The target is a plasmid stabilization protein from Flavobacterium.

Target sequence: MAARRIVWTVSAKLQLKAIFEYFNFRNKSKSYSLKLNRLIQTELKIVLQQPNIGKKTNSINVRGLLIENYYIFYEINETHIIILSVWDTRQDPKRLDF

Starting minibinder sequence: QEEEEEKVIKLTKKELLELADPKNKEPLEELEEDKVYEVYYSIDDDDEEPSLFIDIDGDGIVDAPFSLFVPKSKLEKLL

Backbone model:
């Protein structure tokens, strides 16, 4: 079965915790942060089975996975999927013009 | 379409270990025996394996690394 485990960098933990805190405060409810965490965990379960499902990046061992409005960047090695960072595309000043 | 509603239950380390898949128990080994944790969950009609999200730090924010998938039937027996 899956041989790899998920590990989170300190940076990725803090980025995601900040996102959850932001929405809990803004919405006065945990509903969206719980929904978002469930979507993230469901996709990571797929990544464990199919590590190369994320979009290629400039680094051969690093993939980006878009979940809702967030990119999750992860590194693949023999034993782990390492969650490197979580990026909120809606909070990014470099948004697409459409 | 009814929106999923957040729910919280207070569980001990022993109760969490009973819910967890045996191969996913390792993160739970670090939990304190005498502490009661706030655990967030939802039960959707379209989810046979609902998630439990644990607030490890007690700060009101769930910790993504401490997320579990559990069989719906096991969770329902505790509710």
């Amino acid at each position: 079965m899956a041989a790899r485990r998920i590990v989170w960098t300190v940076s990725a933990k803090l980025q995601l915790k900040a996102i959850f805190e932001y929405f809990n405060f803004r919405n006065k409810s945990k509903s969206y942060s719980l929904k978002l965490n469930r979507l993230i965990q469901t996709e990571l379960k797929i990544v464990l089975q199919q590590p190369n499902i994320g979009k290629k990046t400039n680094s051969i061992n690093v993939r980006g996975l878009l979940i809702e409005n967030y990119y999750i960047f992860y590194e693949i090695n023999e034993t782990h999927i390492i969650i490197l960072s979580v990026w909120d595309t809606r909070q990014d000043p470099k948004r697409l013009d459409f | 379409q009814e929106e999923e509603e957040e729910k919280v239950i207070k569980l001990t380390k022993k109760e969490l270990l009973e819910l967890a898949d045996p191969k996913n128990k390792e993160p739970l080994e670090e939990l304190e025996e005498d502490k009661v944790y706030e655990v967030y969950y939802s039960i959707d009609d379209d989810d046979e394996e609902p998630s439990l999200f644990i607030d490890i730090d007690g700060d009101g924010i769930v910790d993504a690394p401490f997320s579990l998938f559990v069989p719906k039937s096991k969770l329902e027996k505790l509710l």

All structures and shifts in binding described here are computational predictions, not experimental observations.

Problem: The starting design is the first reference. In the binder's fourth strand, F69 rests against target Q41 and K45. What does F69P do?

Solution: Computed binding drops sharply, and the mutant cannot be placed reliably on the target. Proline removes the aromatic ring and lacks the backbone NH that strands use to pair, so it may disturb both contact and fold.

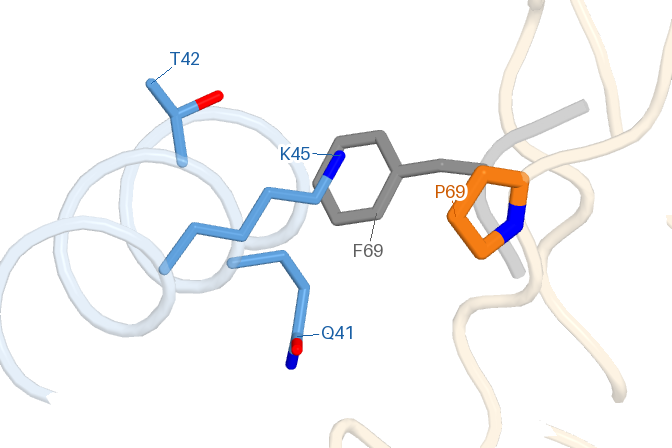
F69P beside target Q41, T42 and K45, with the old side chain in gray, the new one in orange and target residues in blue. The close-ups each come from a single predicted structure, whose polar contacts are dashed; the text goes by what most predictions agree on, which may be fewer bonds.

Problem: Binder loop residue D63 forms a salt bridge with target K17. How does D63L fare?

Solution: It is predicted to impair binding severely. No dependable bound structure emerges. Leucine resembles aspartate in shape but has no charge, so losing the pairing with lysine is a likely cause.

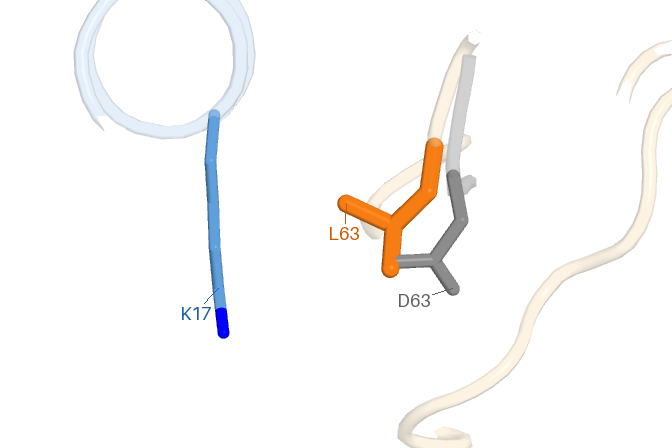
D63L shown with target K17.

Problem: In the same binder loop, P65 lies against target W8 and K13. What follows from P65L?

Solution: Computed binding goes far down. Leucine keeps K13 but loses W8, and binder E6 loses its hydrogen bond to the backbone of target S31. Proline's compact ring may fit the tryptophan while holding the loop in shape.

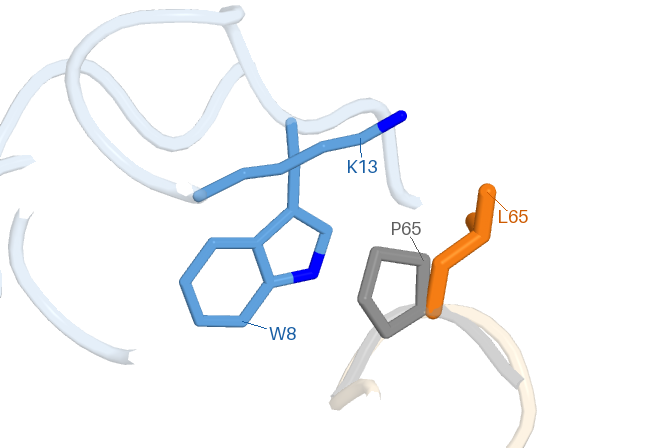
P65L next to target W8 and K13.

Problem: F53, in the binder's third strand, touches target L34, N37 and R38. What happens with F53E?

Solution: The prediction is a large loss of binding. Glutamate still touches L34 and N37 and adds a hydrogen bond to N37, but loses R38 despite their opposite charges. A carboxylate beside the nonpolar L34 probably costs more than the new bond returns.

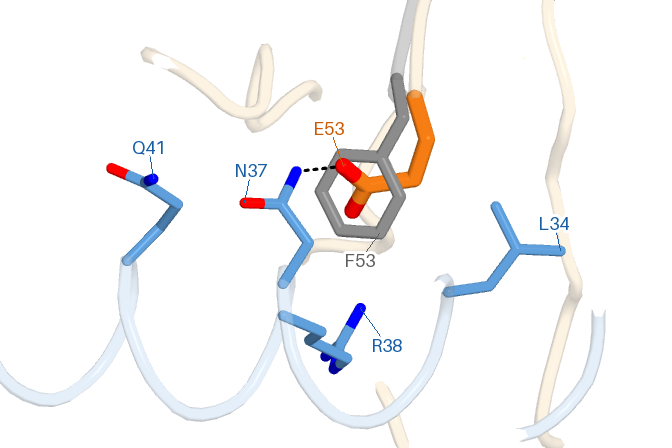
F53E among target L34, N37, R38 and Q41.

Problem: E26, in the binder's second helix, only grazes target R5. What is the effect of E26H?

Solution: Computed binding goes up, and this mutant becomes the reference. Histidine settles against R5, perhaps because its flat ring offers arginine a better surface than flexible glutamate does.

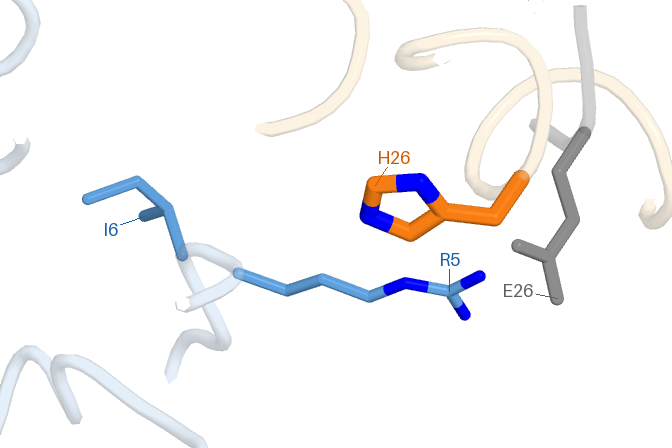
E26H near target R5 and I6.

Problem: Binder loop residue A64 touches target W8, and its backbone forms a hydrogen bond with target Q41. How does A64P compare?

Solution: The change is predicted to improve binding and joins E26H in the reference. Proline keeps both interactions and also reaches target L16, K17 and F20. Its ring likely fills out a largely nonpolar patch and may steady the loop.

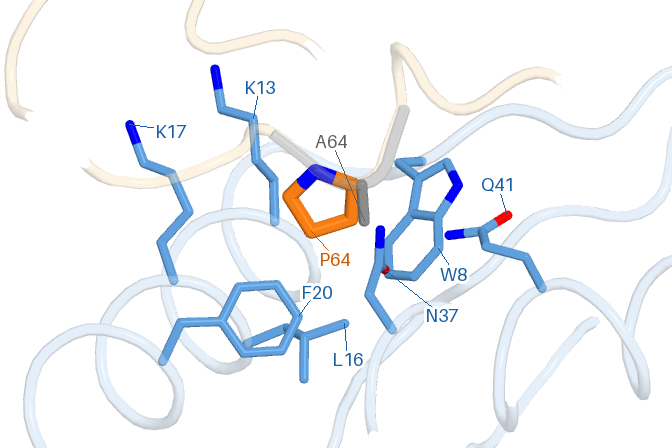
A64P with target W8, K13, L16, K17, F20, N37 and Q41.

Problem: S73, in the binder's third helix, has no lasting contact with the target. Does S73E alter anything?

Solution: Computed binding is essentially unchanged, so the reference keeps serine. Glutamate finds no steady partner either, presumably because it lies too far from the target.

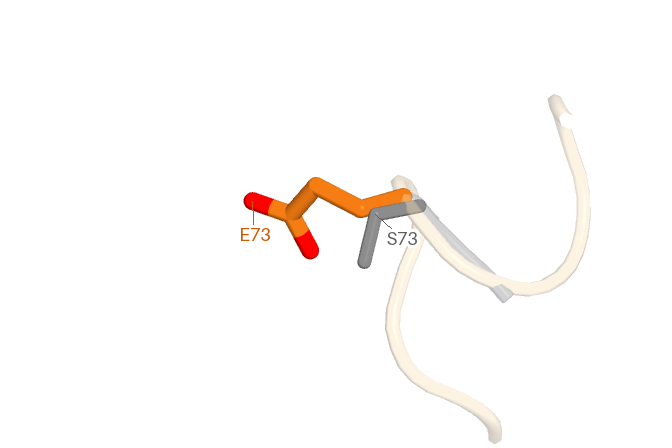
S73E, with no target residue near enough to draw.

Problem: S51, in the binder's third strand, forms a hydrogen bond with target R38. What does S51L bring?

Solution: Predicted binding falls steeply. Leucine trades the hydrogen bond for packing against target R38 and Q41. Binder V62 gains contact with target N37, while binder E6 and I61 lose their packing on target K30 and F20, respectively. These scattered shifts suggest that the added bulk, among its present neighbors, unsettles the fit.

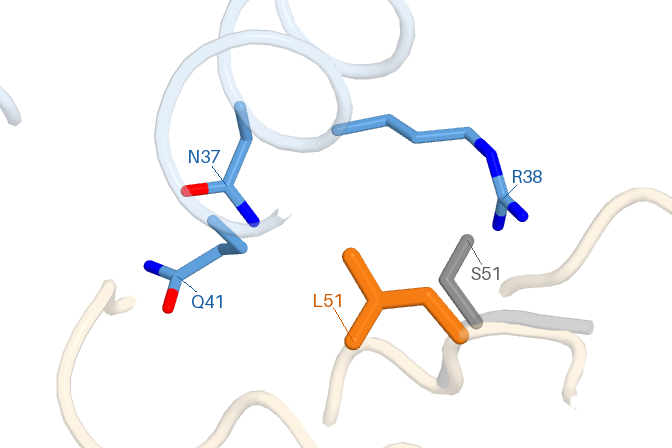
S51L beside target N37, R38 and Q41.

Problem: Y40, in the binder's second strand, leans on target K30 and L34, while binder loop residue D57 forms a salt bridge with target K17. What comes of Y40F/D57L?

Solution: The pair is predicted to impair binding greatly, and the complex has no trustworthy arrangement. Removing a charge partner of K17 is a plausible cause, but its effect cannot be separated from that of losing the tyrosine hydroxyl.

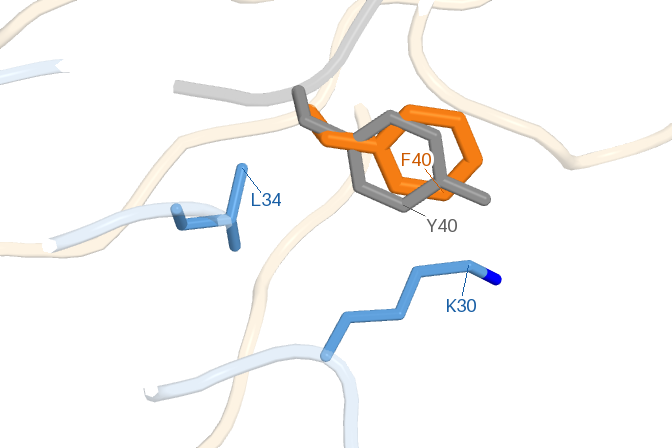
The Y40F change with target K30 and L34.

Problem: P27, in the binder's second helix, makes no consistent target contact. Where does P27N lead?

Solution: Computed binding goes down. Asparagine merely brushes target I6, and the contacts do not explain the loss.

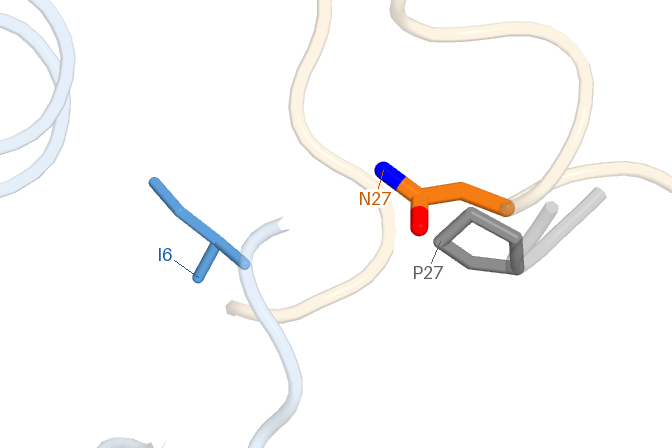
P27N near target I6.

Problem: Binder Y40 sits against target K30 and L34. How does Y40W perform?

Solution: Tryptophan is predicted to impair binding. It touches the same residues, but the hydrogen bond from binder S51 to target R38 disappears. The larger ring may nudge the interface without gaining a partner.

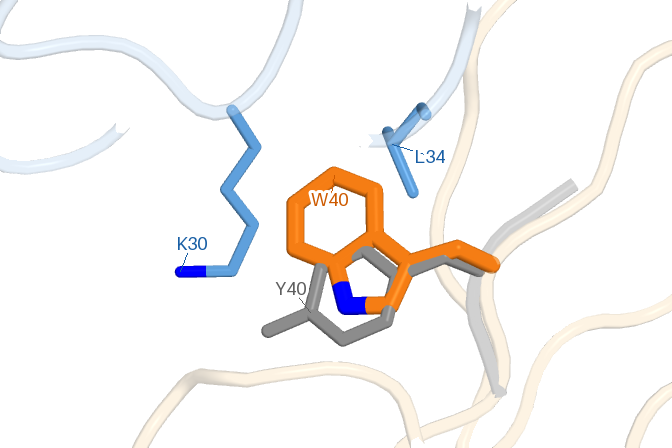
Y40W alongside target K30 and L34.

Problem: Binder P65 meets target W8 and K13 from its loop. What does P65W do there?

Solution: Computed binding goes down by a wide margin. Tryptophan keeps those contacts and adds target K17, yet binder H26 no longer rests on target R5, and binder S51 loses its hydrogen bond to target R38. As with leucine, a larger residue seems unable to stand in for proline's shape and rigidity.

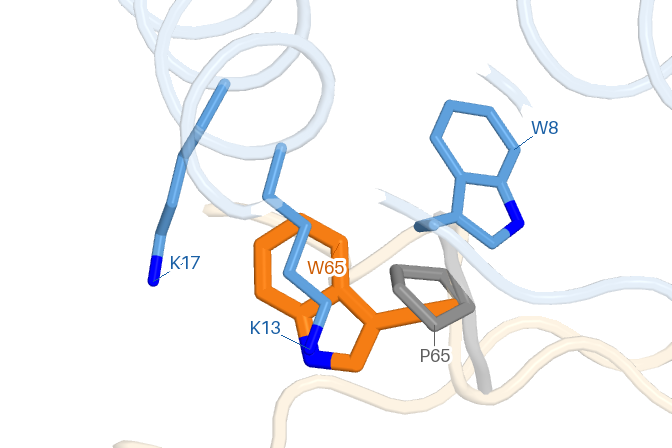
P65W with target W8, K13 and K17.

Problem: Binder loop residue V62 touches target F20 and L34. S67, in the binder's fourth strand, touches target Q41 and forms a hydrogen bond with target N37. What is the result of V62I/S67I?

Solution: Predicted binding declines. I62 adds contact with N37, while I67 keeps Q41 but lacks the hydrogen bond. Binder E49 and P64 gain backbone hydrogen bonds to target R38 and N37, respectively, and E49 loses its salt bridge with target K45. The polar losses may outweigh the gains, though neither change can be blamed alone.

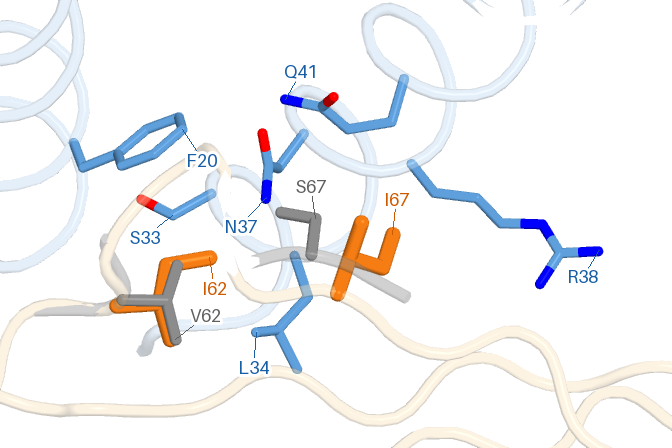
V62I/S67I among target F20, S33, L34, N37, R38 and Q41.

Problem: Binder D63 lies along target K17 and pairs with its charge. How does D63N turn out?

Solution: Computed binding goes down. Asparagine makes only glancing contact with target K13 and K17. Because it nearly matches aspartate in size, the result points to the negative charge as important, in agreement with D63L.

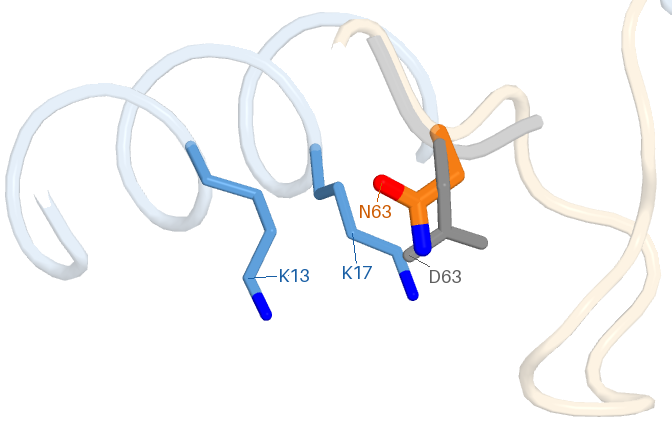
D63N beside target K13 and K17.

Problem: The ring of binder F53 covers target L34, N37 and R38. What happens with F53D?

Solution: This mutant is predicted to impair binding heavily. Aspartate touches L34 and forms a hydrogen bond with N37, but the packing against N37 and R38 is gone, as is the bond between binder S51 and target R38. Like glutamate, it probably puts a charge where water has limited access.

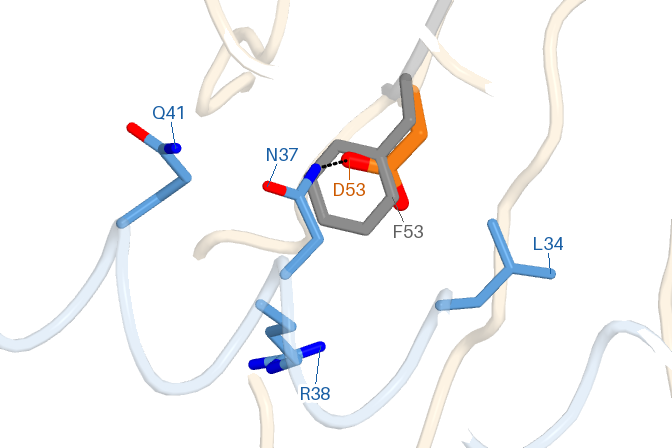
F53D with target L34, N37, R38 and Q41.

Problem: On the binder's third strand, S51 forms a hydrogen bond with target R38, and F53 contacts target L34, N37 and R38. What does S51L/F53Q give?

Solution: Computed binding goes up, and both changes enter the reference. L51 lies against target R38 and Q41. Q53 touches L34 and N37, with hydrogen bonds to N37 and the L34 backbone. The gain comes although binder E6 loses its packing on target K30 and binder D47 its salt bridge with target R38.

S51L alone lowers predicted binding steeply from the same reference, so its effect depends on position 53. Residues two apart on a strand point the same way, and flexible glutamine may leave room for leucine that phenylalanine does not, while avoiding the charge of glutamate or aspartate. F53Q is not tested by itself.

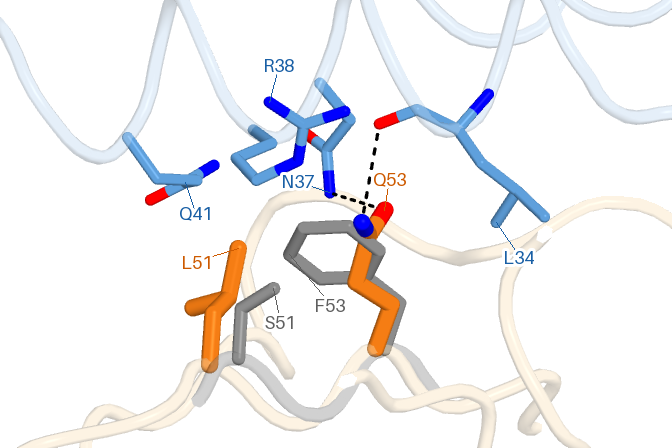
S51L/F53Q facing target L34, N37, R38 and Q41.

Problem: Binder loop residue E49 forms a salt bridge with target K45, and binder L51 rests on target R38 and Q41. How does E49D/L51N fare?

Solution: It is predicted to impair binding, so the reference stands. D49 preserves the salt bridge, whereas N51 hardly reaches R38 and Q41. Lost leucine packing is a plausible reason, but the shorter acid could also contribute.

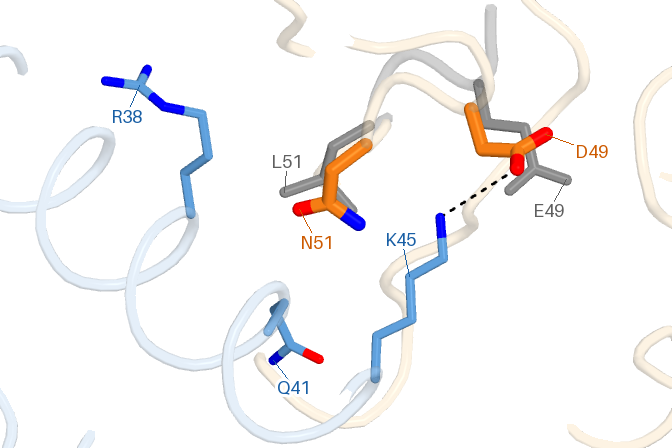
E49D/L51N near target R38, Q41 and K45.

The best design overall carries E26H/S51L/F53Q/A64P. Its computed binding is far above that of the starting design, and its interface is predicted with confidence.

Final sequence: QEEEEEKVIKLTKKELLELADPKNKHPLEELEEDKVYEVYYSIDDDDEEPLLQIDIDGDGIVDPPFSLFVPKSKLEKLL

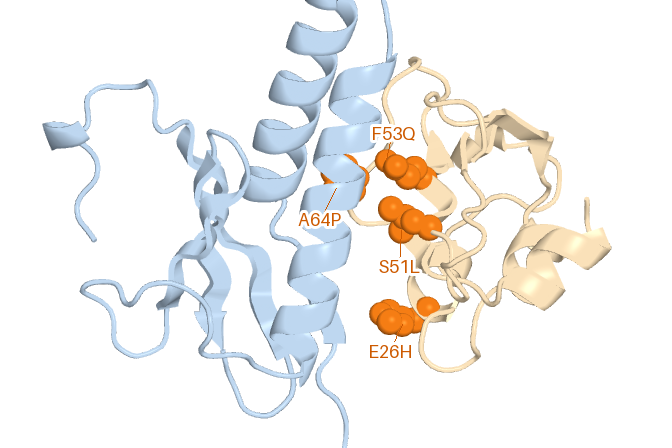
The whole final complex, with the target in pale blue, the binder in pale orange and the side chains of E26H/S51L/F53Q/A64P as orange spheres.

Against this target, the predictions favor a binder loop that combines negative charge with compact nonpolar side chains. Binder D57, D59 and D63 surround target K17, binder I61 and V62 cover target F20, and binder P64 and P65 meet target W8. Nearby, histidine is favored over glutamate at binder position 26, facing target R5.

Along the target's helical surface from K30 to K45, the predictions favor packing mixed with neutral hydrogen bonding. Binder Y40 lies on target K30 and L34, and binder L51 and Q53 work as a pair across target L34, N37, R38 and Q41. Binder S67 bonds to target N37, while binder F69 and E49 offer target K45 a ring and an opposite charge.

The predictions argue against removing the binder's charge at position 63, enlarging P65 or Y40, replacing P27 with asparagine, placing an acid at 53 or a proline at 69, and introducing leucine at 51 while phenylalanine remains at 53.